# Designing a nanobody against a bacterial DUF4280 protein

How can a binder grip a surface that offers no charged side chains to pair with? This site on a bacterial DUF4280 domain-containing protein posed that problem. It consisted mostly of loops, with a short stretch of helix, and was rich in nonpolar and small residues. Recognition of such a surface depends on complementary shape and on hydrogen bonds to neutral groups, including the backbone.

Target sequence: MSGPVLVSGGTLACTMGTAPSVFTAMANPKVQVEGMPAATMMDNAPIASIKPFGMCTSLANPAVAAATAAALGVLTPQPCVPVFPGPWVASGQKTRSGGKALVCQGDCLMCAYAGTVSIANSGQTKVIVK

Starting nanobody sequence: QVQLVESGGGLVQAGGSLRLSCAASGFTSIILIEGWYRQAPGKQRELVAAIDRGGKTLYGDSVKGRFTISRGNAKNTVYLQMNSLSVEDTAVYYCARQVPLRMYYPYVEEKGYWGQGTQVTVSS

Predicted complex (target, then binder):
């Protein structure tokens, strides 16, 4: 899938989170788009690259499961502490060259607590990866 | 406008099985959690089984290993498979769903919806 390249300052959303997060590219600081560091598939560091998504609502998160059990089954969100065991996943046909592929709108990142992270705003719209 | 409708309750002998169904309609938001609760006469309502948006489950201690919650293909229906039933499982079983109204850190505003309940009676 083609789309605008994610850059530092872009915003992210998590399917299990309560608030958007801000992205910071850290893995390849020399790779820049529109004067901002651009995301590569290995830009998955929690906190450093991907700020928490407010509260987590996923029972796969042990803190949420424990709090929900204590509340007799009423879902009880807990602070988001994201965990990303793998890199960003491209959403479509591969057309990007080189070893460190850029992340663009439509790509996603999987949290260990069953949340799917997507790009809400790539942070720029001029540079598109096909 | 929103509605949860339970079915599948009834009379069953101890050691038997039942499958409860909950059909949801009229909901336009995501769910946070949905599932089954029960209340026996004179007792407080307790969690039986719950399943979150991502499919992760949570069970009450007294039903673990005997009951299984699952979700239908269209995600409008939630099931409770109840095996190895005993007299202590006799109760009114309620389907419930919790949805968000507002979700701002640190606030999560939510609303719970409940079905009318279906009676399960286990005879010895």
């Amino acid at each position: 899938m083609s789309g605008p390249v994610l850059v530092s300052g872009g915003t992210l959303a998590c399917t299990m989170g309560t608030a958007p997060s801000v992205f910071t590219a850290m893995a390849n600081p020399k790779v820049q788009v529109e004067g901002m560091p651009a995301a590569t598939m290995m830009d998955n560091a929690p906190i450093a690259s991907i700020k928490p998504f407010g509260m987590c609502t996923s029972l796969a998160n042990p803190a949420v499961a424990a709090a929900t059990a204590a509340a007799l089954g009423v879902l009880t969100p807990q602070p988001c502490v994201p965990v990303f065991p793998g890199p960003w996943v491209a959403s479509g046909q591969k057309t990007r060259s080189g070893g460190k592929a850029l992340v663009c709108q439509g790509d996603c990142l999987m949290c260990a607590y069953a949340g799917t992270v997507s790009i809400a705003n790539s942070g720029q719209t001029k540079v598109i990866v096909k | 406008q929103v509605q949860l409708v339970e079915s599948g309750g009834g009379l069953v002998q101890a050691g038997g099985s039942l499958r409860l169904s909950c059909a949801a309609s009229g909901f336009t938001s995501i769910i946070l959690i949905e599932g089954w609760y029960r209340q026996a006469p004179g007792k407080q309502r307790e969690l039986v089984a719950a399943i979150d948006r991502g499919g992760k489950t949570l069970y009450g201690d007294s039903v673990k290993g005997r009951f299984t919650i699952s979700r239908g293909n269209a995600k409008n229906t939630v099931y409770l498979q109840m095996n190895s039933l005993s007299v202590e499982d006799t109760a009114v079983y309620y389907c419930a769903r919790q949805v968000p109204l507002r979700m701002y850190y640190p606030y999560v505003e939510e609303k719970g919806y409940w079905g009318q309940g279906t009676q399960v009676t286990v005879s010895s």

Residues are numbered sequentially along each chain, not by an antibody convention. All structures and binding effects were computed, and none was tested experimentally.

In the starting model, all three of the nanobody's complementarity-determining loops (CDR1, CDR2 and CDR3) met the target, as did part of its framework. Each variant carried one nanobody mutation and was compared with the reference, meaning the best design up to that point. The starting design was the first reference.

## 1. Arg53 to Lys

Changing Arg53 to Lys in CDR2 left predicted affinity about the same, and the reference was kept. Both residues formed a hydrogen bond to the backbone of target Thr15 and lay against target Met16. One long, positively charged side chain apparently stood in for the other.

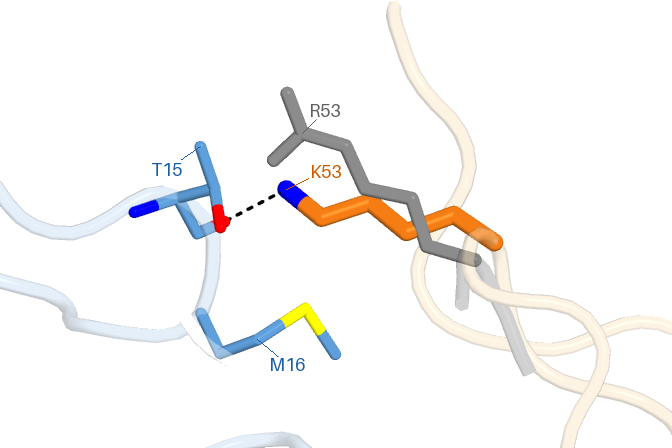
Arg53 to Lys beside target Thr15 and Met16, with the old side chain in gray, the new one in orange and target residues in blue. Throughout, dashed lines are the polar contacts of just the one model drawn; the description keeps to bonds found in a majority of the models.

## 2. Tyr105 to Thr

The CDR3 mutation Tyr105 to Thr made little difference to predicted binding and was not adopted. The tyrosine had rested against target Gly54 and Met55, whereas the smaller threonine only grazed target Thr18. This suggested that the ring's contacts contributed little.

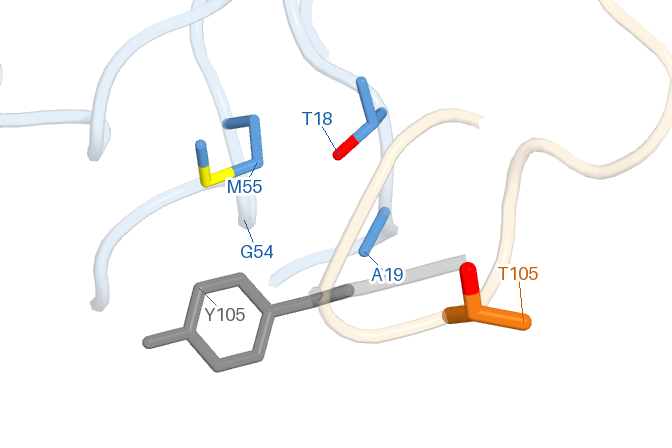
Tyr105 to Thr, with target Thr18, Ala19, Gly54 and Met55.

## 3. Ile33 to Arg

Mutating Ile33 to Arg in CDR1 caused a large predicted loss, so isoleucine stayed. It had nestled against target Leu59 and Leu75, while the arginine variant could not be placed reliably on the target. A long, charged side chain was probably a poor match for leucines, which cannot replace the water that a charge gives up on burial.

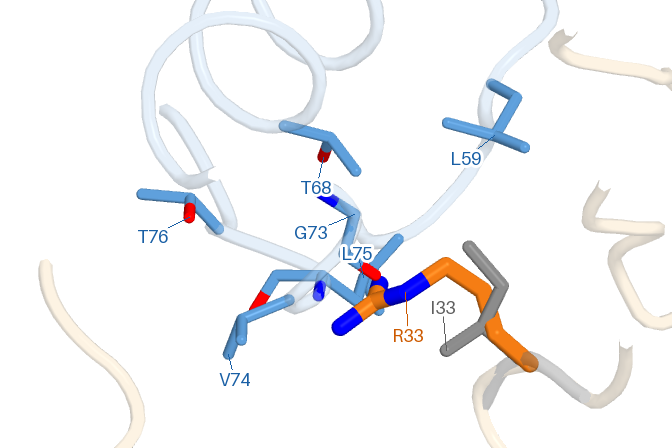
Ile33 to Arg, laid onto the reference pose, with target residues including Leu59, Thr68 and Leu75.

## 4. Gln98 to Asn

Predicted affinity fell sharply when Gln98 in CDR3 was changed to Asn, and the mutation was dropped. Glutamine had made a hydrogen bond to the backbone of target Leu75. Asparagine has the same amide on a chain shorter by one carbon, so it may have lacked the reach, although the variant gave no dependable binding geometry in which to check this.

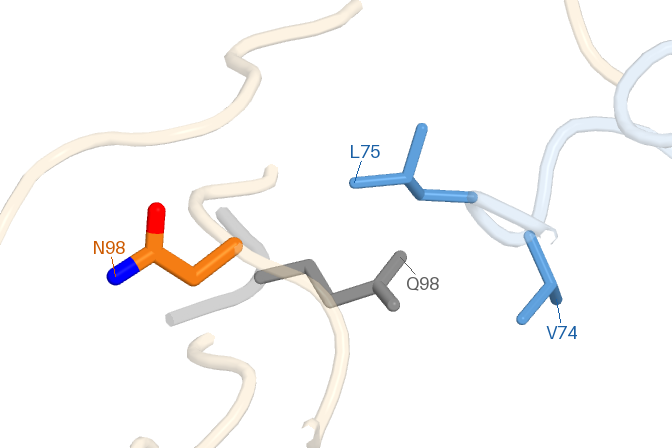
Gln98 to Asn, with target Val74 and Leu75.

## 5. Leu58 to Asp

With Leu58 changed to Asp in CDR2, the nanobody was predicted to bind far more weakly, and the reference stood. Leucine had covered Thr68 and Ala69 on the target's helix, but the variant's placement was uncertain. Aspartate likely removed useful nonpolar surface while bringing in a charge with no partner.

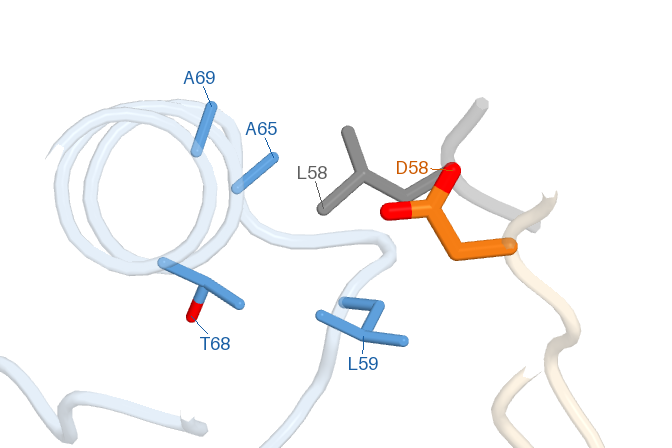
Leu58 to Asp, with target Leu59, Ala65, Thr68 and Ala69.

## 6. Ile33 to Leu

The CDR1 mutation Ile33 to Leu gave a predicted gain, and this variant became the reference. Leucine touched the same target residues, Leu59 and Leu75. Elsewhere, binder Glu110 gained contact with target Leu75, and binder Tyr105 exchanged target Met55 for Ala19.

Isoleucine branches next to the backbone, and leucine one carbon farther out. That change of shape may have improved the fit while preserving the nonpolar character that arginine had lacked.

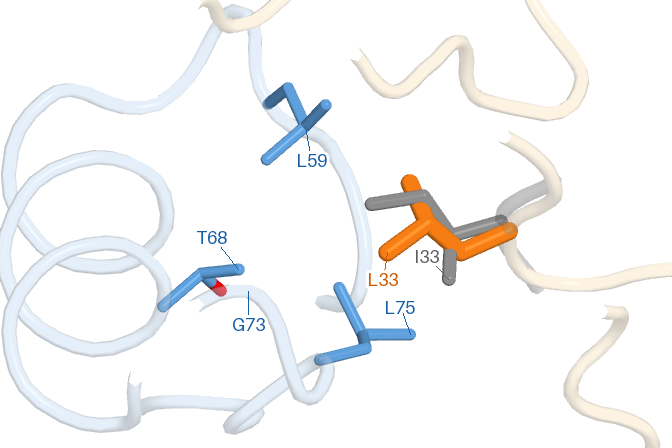
Ile33 to Leu, with target Leu59, Thr68, Gly73 and Leu75.

## 7. Glu110 to Ile

Predicted affinity rose on changing Glu110 to Ile in CDR3, and the mutation joined Leu33 in the reference. Both side chains lay against target Leu75 and Pro77, but isoleucine presumably suited these hydrocarbon surfaces better than a carboxylate did. Binder Gln98 also gained a hydrogen bond to the backbone of target Gly73 while losing its packing against Leu75, and binder Val108 lost contact with target Pro77.

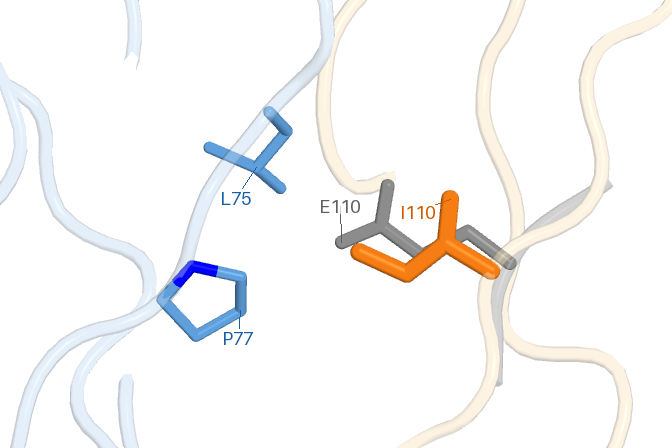
Glu110 to Ile, with target Leu75 and Pro77.

## 8. Leu33 to Lys

Changing Leu33 to Lys in CDR1 brought a steep fall in predicted affinity, so leucine was retained. The reference's contacts with target Leu59 and Leu75 gave way to a model with no trustworthy arrangement of the two proteins. As with arginine, the likely difficulty was a long, positively charged residue in nonpolar surroundings.

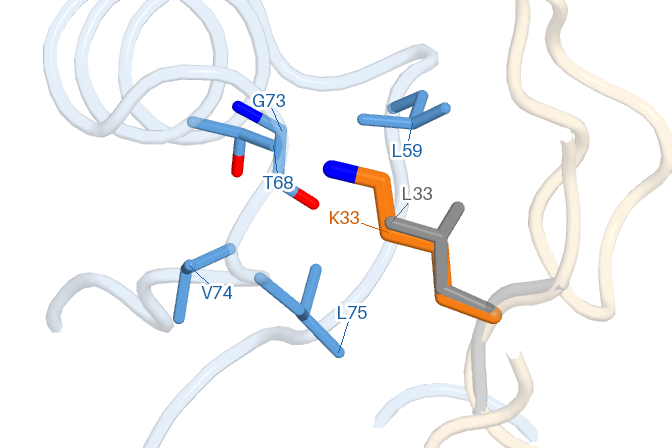
Leu33 to Lys, laid onto the reference pose, with target residues including Leu59, Gly73 and Leu75.

## 9. Tyr107 to Val

The CDR3 variant Tyr107 to Val was predicted to bind about as tightly as the reference, which remained in place. Tyrosine had touched target Met55, whereas valine found no consistent partner. Binder Pro106 lost its contacts with target Thr18 and Gly54, but binder Tyr105 and Val108 picked up target Gly54 and Met55, respectively. Neighbors in the loop thus seemed able to compensate.

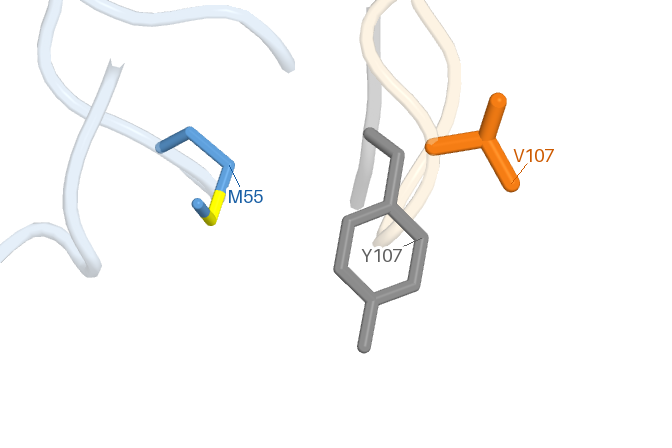
Tyr107 to Val, with target Met55.

## 10. Ile110 to Met

Mutating Ile110 to Met in CDR3 produced a predicted loss, and isoleucine stayed. Methionine still met target Leu75 and Pro77, and binder Gln98 even regained its packing against target Leu75, so the contacts did not explain the result. One possibility was that the more flexible methionine cost more to hold in place.

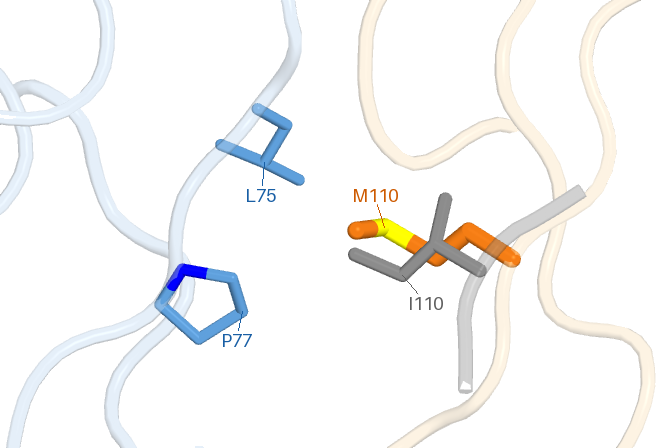
Ile110 to Met, with target Leu75 and Pro77.

## 11. Asp52 to Asn

The CDR2 mutation Asp52 to Asn led to a large predicted loss and was set aside. Asparagine remained against target Leu59 but lacked aspartate's hydrogen bond to that residue's backbone. Binder Arg53 also lost contact with target Met16. Because aspartate and asparagine are nearly the same size, the result pointed to the carboxylate, a stronger acceptor for a backbone NH than an amide is.

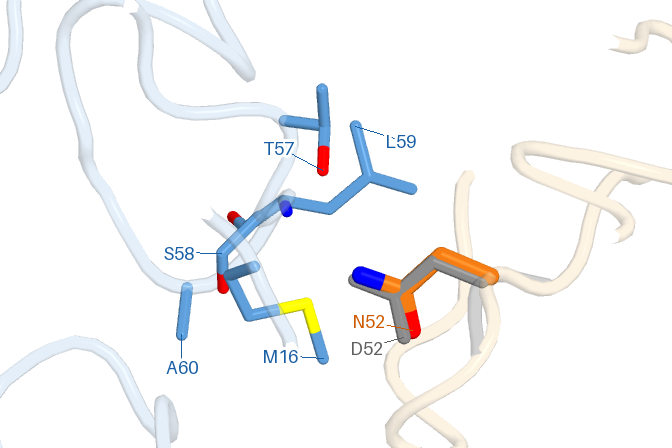
Asp52 to Asn, with target Met16, Thr57, Ser58, Leu59 and Ala60.

## 12. Val108 to Thr

Predicted affinity held roughly steady when Val108 in CDR3 became Thr, and the reference was unchanged. Valine had contacted target Thr18, while the similarly shaped but more polar threonine met target Met55 and Pro77. Binder Tyr105 moved from target Ala19 to Gly54 and Met55, and binder Pro106 released target Thr18 and Gly54. This stretch of loop appeared to have several comparable arrangements.

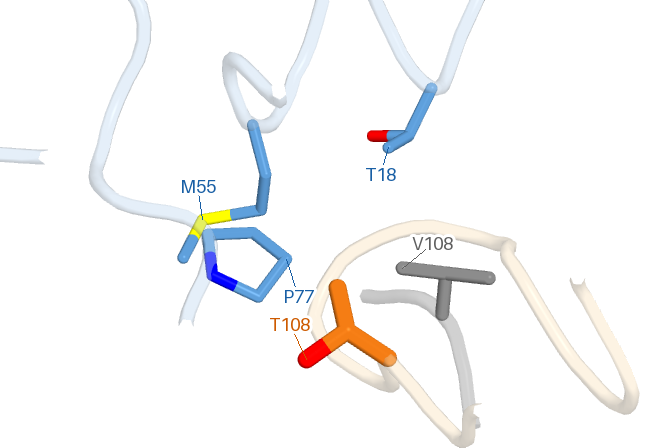
Val108 to Thr, with target Thr18, Met55 and Pro77.

## 13. Ile110 to Tyr

The CDR3 variant Ile110 to Tyr was predicted to bind much more weakly and was not carried forward. Where isoleucine had fitted against target Leu75 and Pro77, tyrosine only brushed Leu75. The hydrogen bond from binder Gln98 to target Gly73 disappeared, as did the contacts of binder Pro106 with target Thr18 and Gly54. The ring was probably too bulky to fit without disturbing the loop.

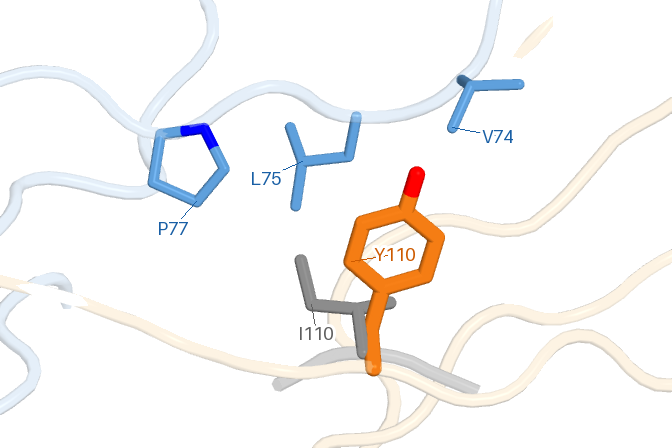
Ile110 to Tyr, with target Val74, Leu75 and Pro77.

## 14. Arg53 to Gly

Changing Arg53 to Gly in CDR2 had no clear effect on predicted affinity, so arginine remained. Glycine lost the hydrogen bond to the backbone of target Thr15 and kept only marginal contact with target Met16. Together with the lysine variant, this suggested that the bond offered little net benefit, perhaps because water could satisfy the same groups.

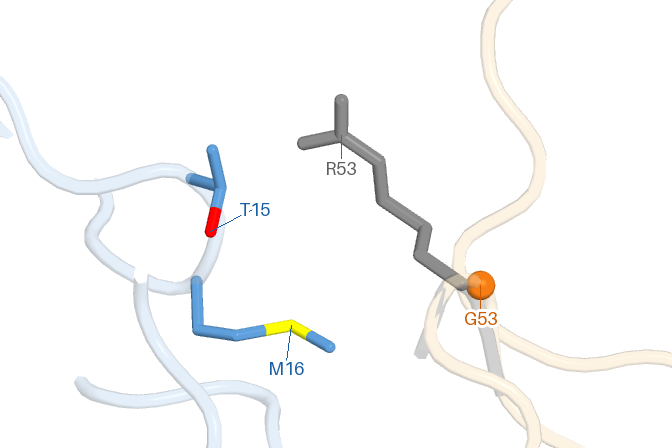
Arg53 to Gly, with target Thr15 and Met16.

## 15. Lys56 to Ser

With Lys56 changed to Ser in CDR2, the nanobody was predicted to bind more tightly, and it became the reference, retaining Leu33 and Ile110. Both lysine and serine sat against target Leu59 and Ala60, so the contacts gave no direct explanation. A small, neutral residue may have been easier to accommodate beside this nonpolar patch than a flexible, charged one.

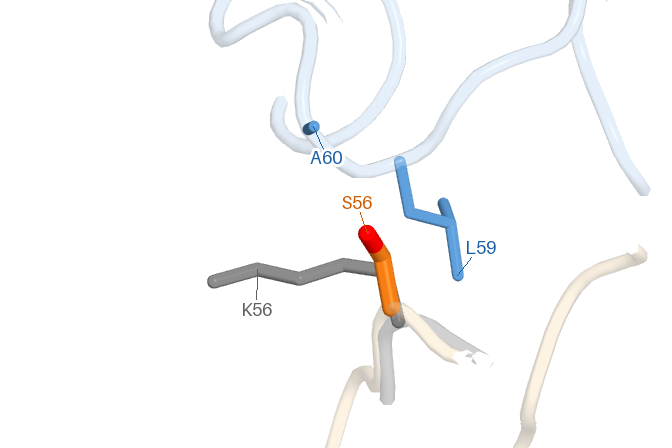
Lys56 to Ser, with target Leu59 and Ala60.

## 16. Gln98 to Trp

Mutating Gln98 to Trp in CDR3 made predicted affinity fall steeply, and glutamine was kept. In the reference it formed hydrogen bonds to the backbone of target Gly73 and Leu75 and lay against Val74. No reliable binding mode emerged for tryptophan. Since both a shorter amide and a large ring fared poorly, the position seemed to require polar groups at a particular distance.

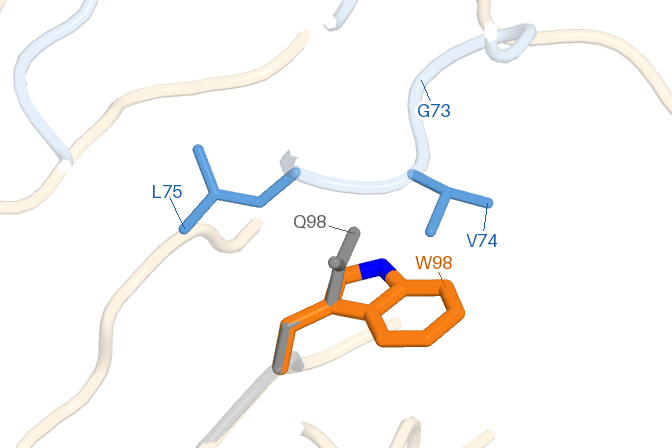
Gln98 to Trp, laid onto the reference pose, with target Gly73, Val74 and Leu75.

## 17. Asp52 to Tyr

The CDR2 mutation Asp52 to Tyr gave a large predicted loss, leaving the reference as it was. Aspartate had touched target Met16 and Leu59 and hydrogen-bonded to the latter's backbone. With tyrosine the nanobody shifted, and the new residue met target Leu59, Thr68 and Leu75 and bonded to the backbone of Gly73 instead.

Binder Leu33 lost both target leucines, and binder Tyr37 no longer packed against target Gly73. New contacts from binder Tyr105 and Val108 apparently could not make up for the disruption.

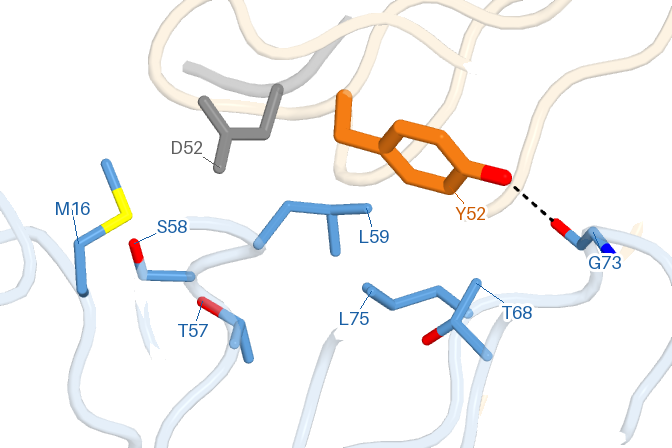
Asp52 to Tyr, with target residues including Met16, Leu59, Thr68, Gly73 and Leu75.

## 18. Tyr105 to Arg

Changing Tyr105 to Arg in CDR3 left predicted binding essentially unchanged, and the mutation was not adopted. Arginine kept the contact with target Ala19 and extended to Pro20. As threonine had also been tolerated, this position seemed to make few demands on size or charge.

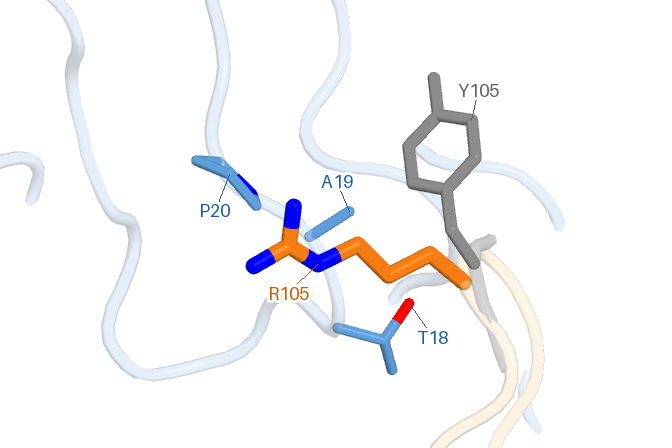
Tyr105 to Arg, with target Thr18, Ala19 and Pro20.

## The final design and what the target favored

The best design combined Ile33 to Leu, Glu110 to Ile and Lys56 to Ser. It was predicted to bind far more tightly than the starting nanobody, and its interface was modeled with confidence.

Final nanobody sequence: QVQLVESGGGLVQAGGSLRLSCAASGFTSIILLEGWYRQAPGKQRELVAAIDRGGSTLYGDSVKGRFTISRGNAKNTVYLQMNSLSVEDTAVYYCARQVPLRMYYPYVEIKGYWGQGTQVTVSS

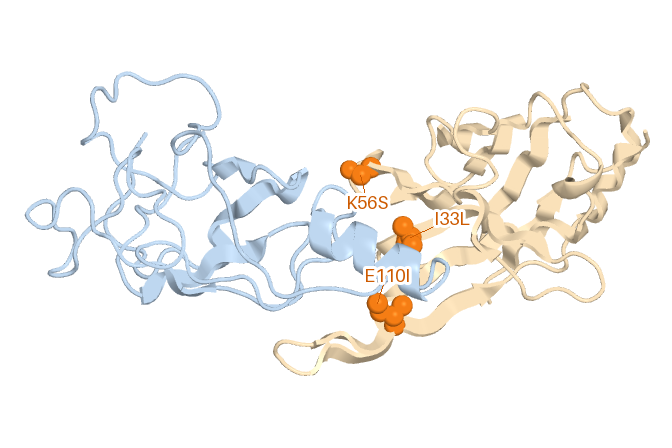
The whole final complex, with the target in pale blue, the nanobody in pale orange and the side chains that differ from the start as orange spheres.

The predictions favored well-fitted aliphatic side chains around target Leu59 and Leu75. Binder Leu33 contacted both, binder Leu58 spanned target Leu59 and the helix, and binder Ile110 covered target Leu75 and Pro77. Shape appeared to matter as well as hydrophobicity, since leucine surpassed isoleucine at position 33 and isoleucine surpassed methionine at 110. At binder position 56, small, neutral serine was preferred to lysine.

The favored polar anchors were binder Asp52, bonded to the backbone of target Leu59, and binder Gln98, bonded to that of target Gly73 and Leu75. Neither tolerated even a conservative change to asparagine. The binder's framework residues Tyr37 and Leu47 met target Gly73 but were never varied, so their importance remained open. Binder positions 53, 105, 107 and 108 accepted the substitutions tried with little predicted effect.

Overall, the predictions argued against positive charge at binder position 33, negative charge at 58 or 110, and bulky aromatic rings at 52, 98 or 110. They favored a binder that fitted branched nonpolar side chains around the target's leucines and kept aspartate and glutamine within reach of the neighboring backbone.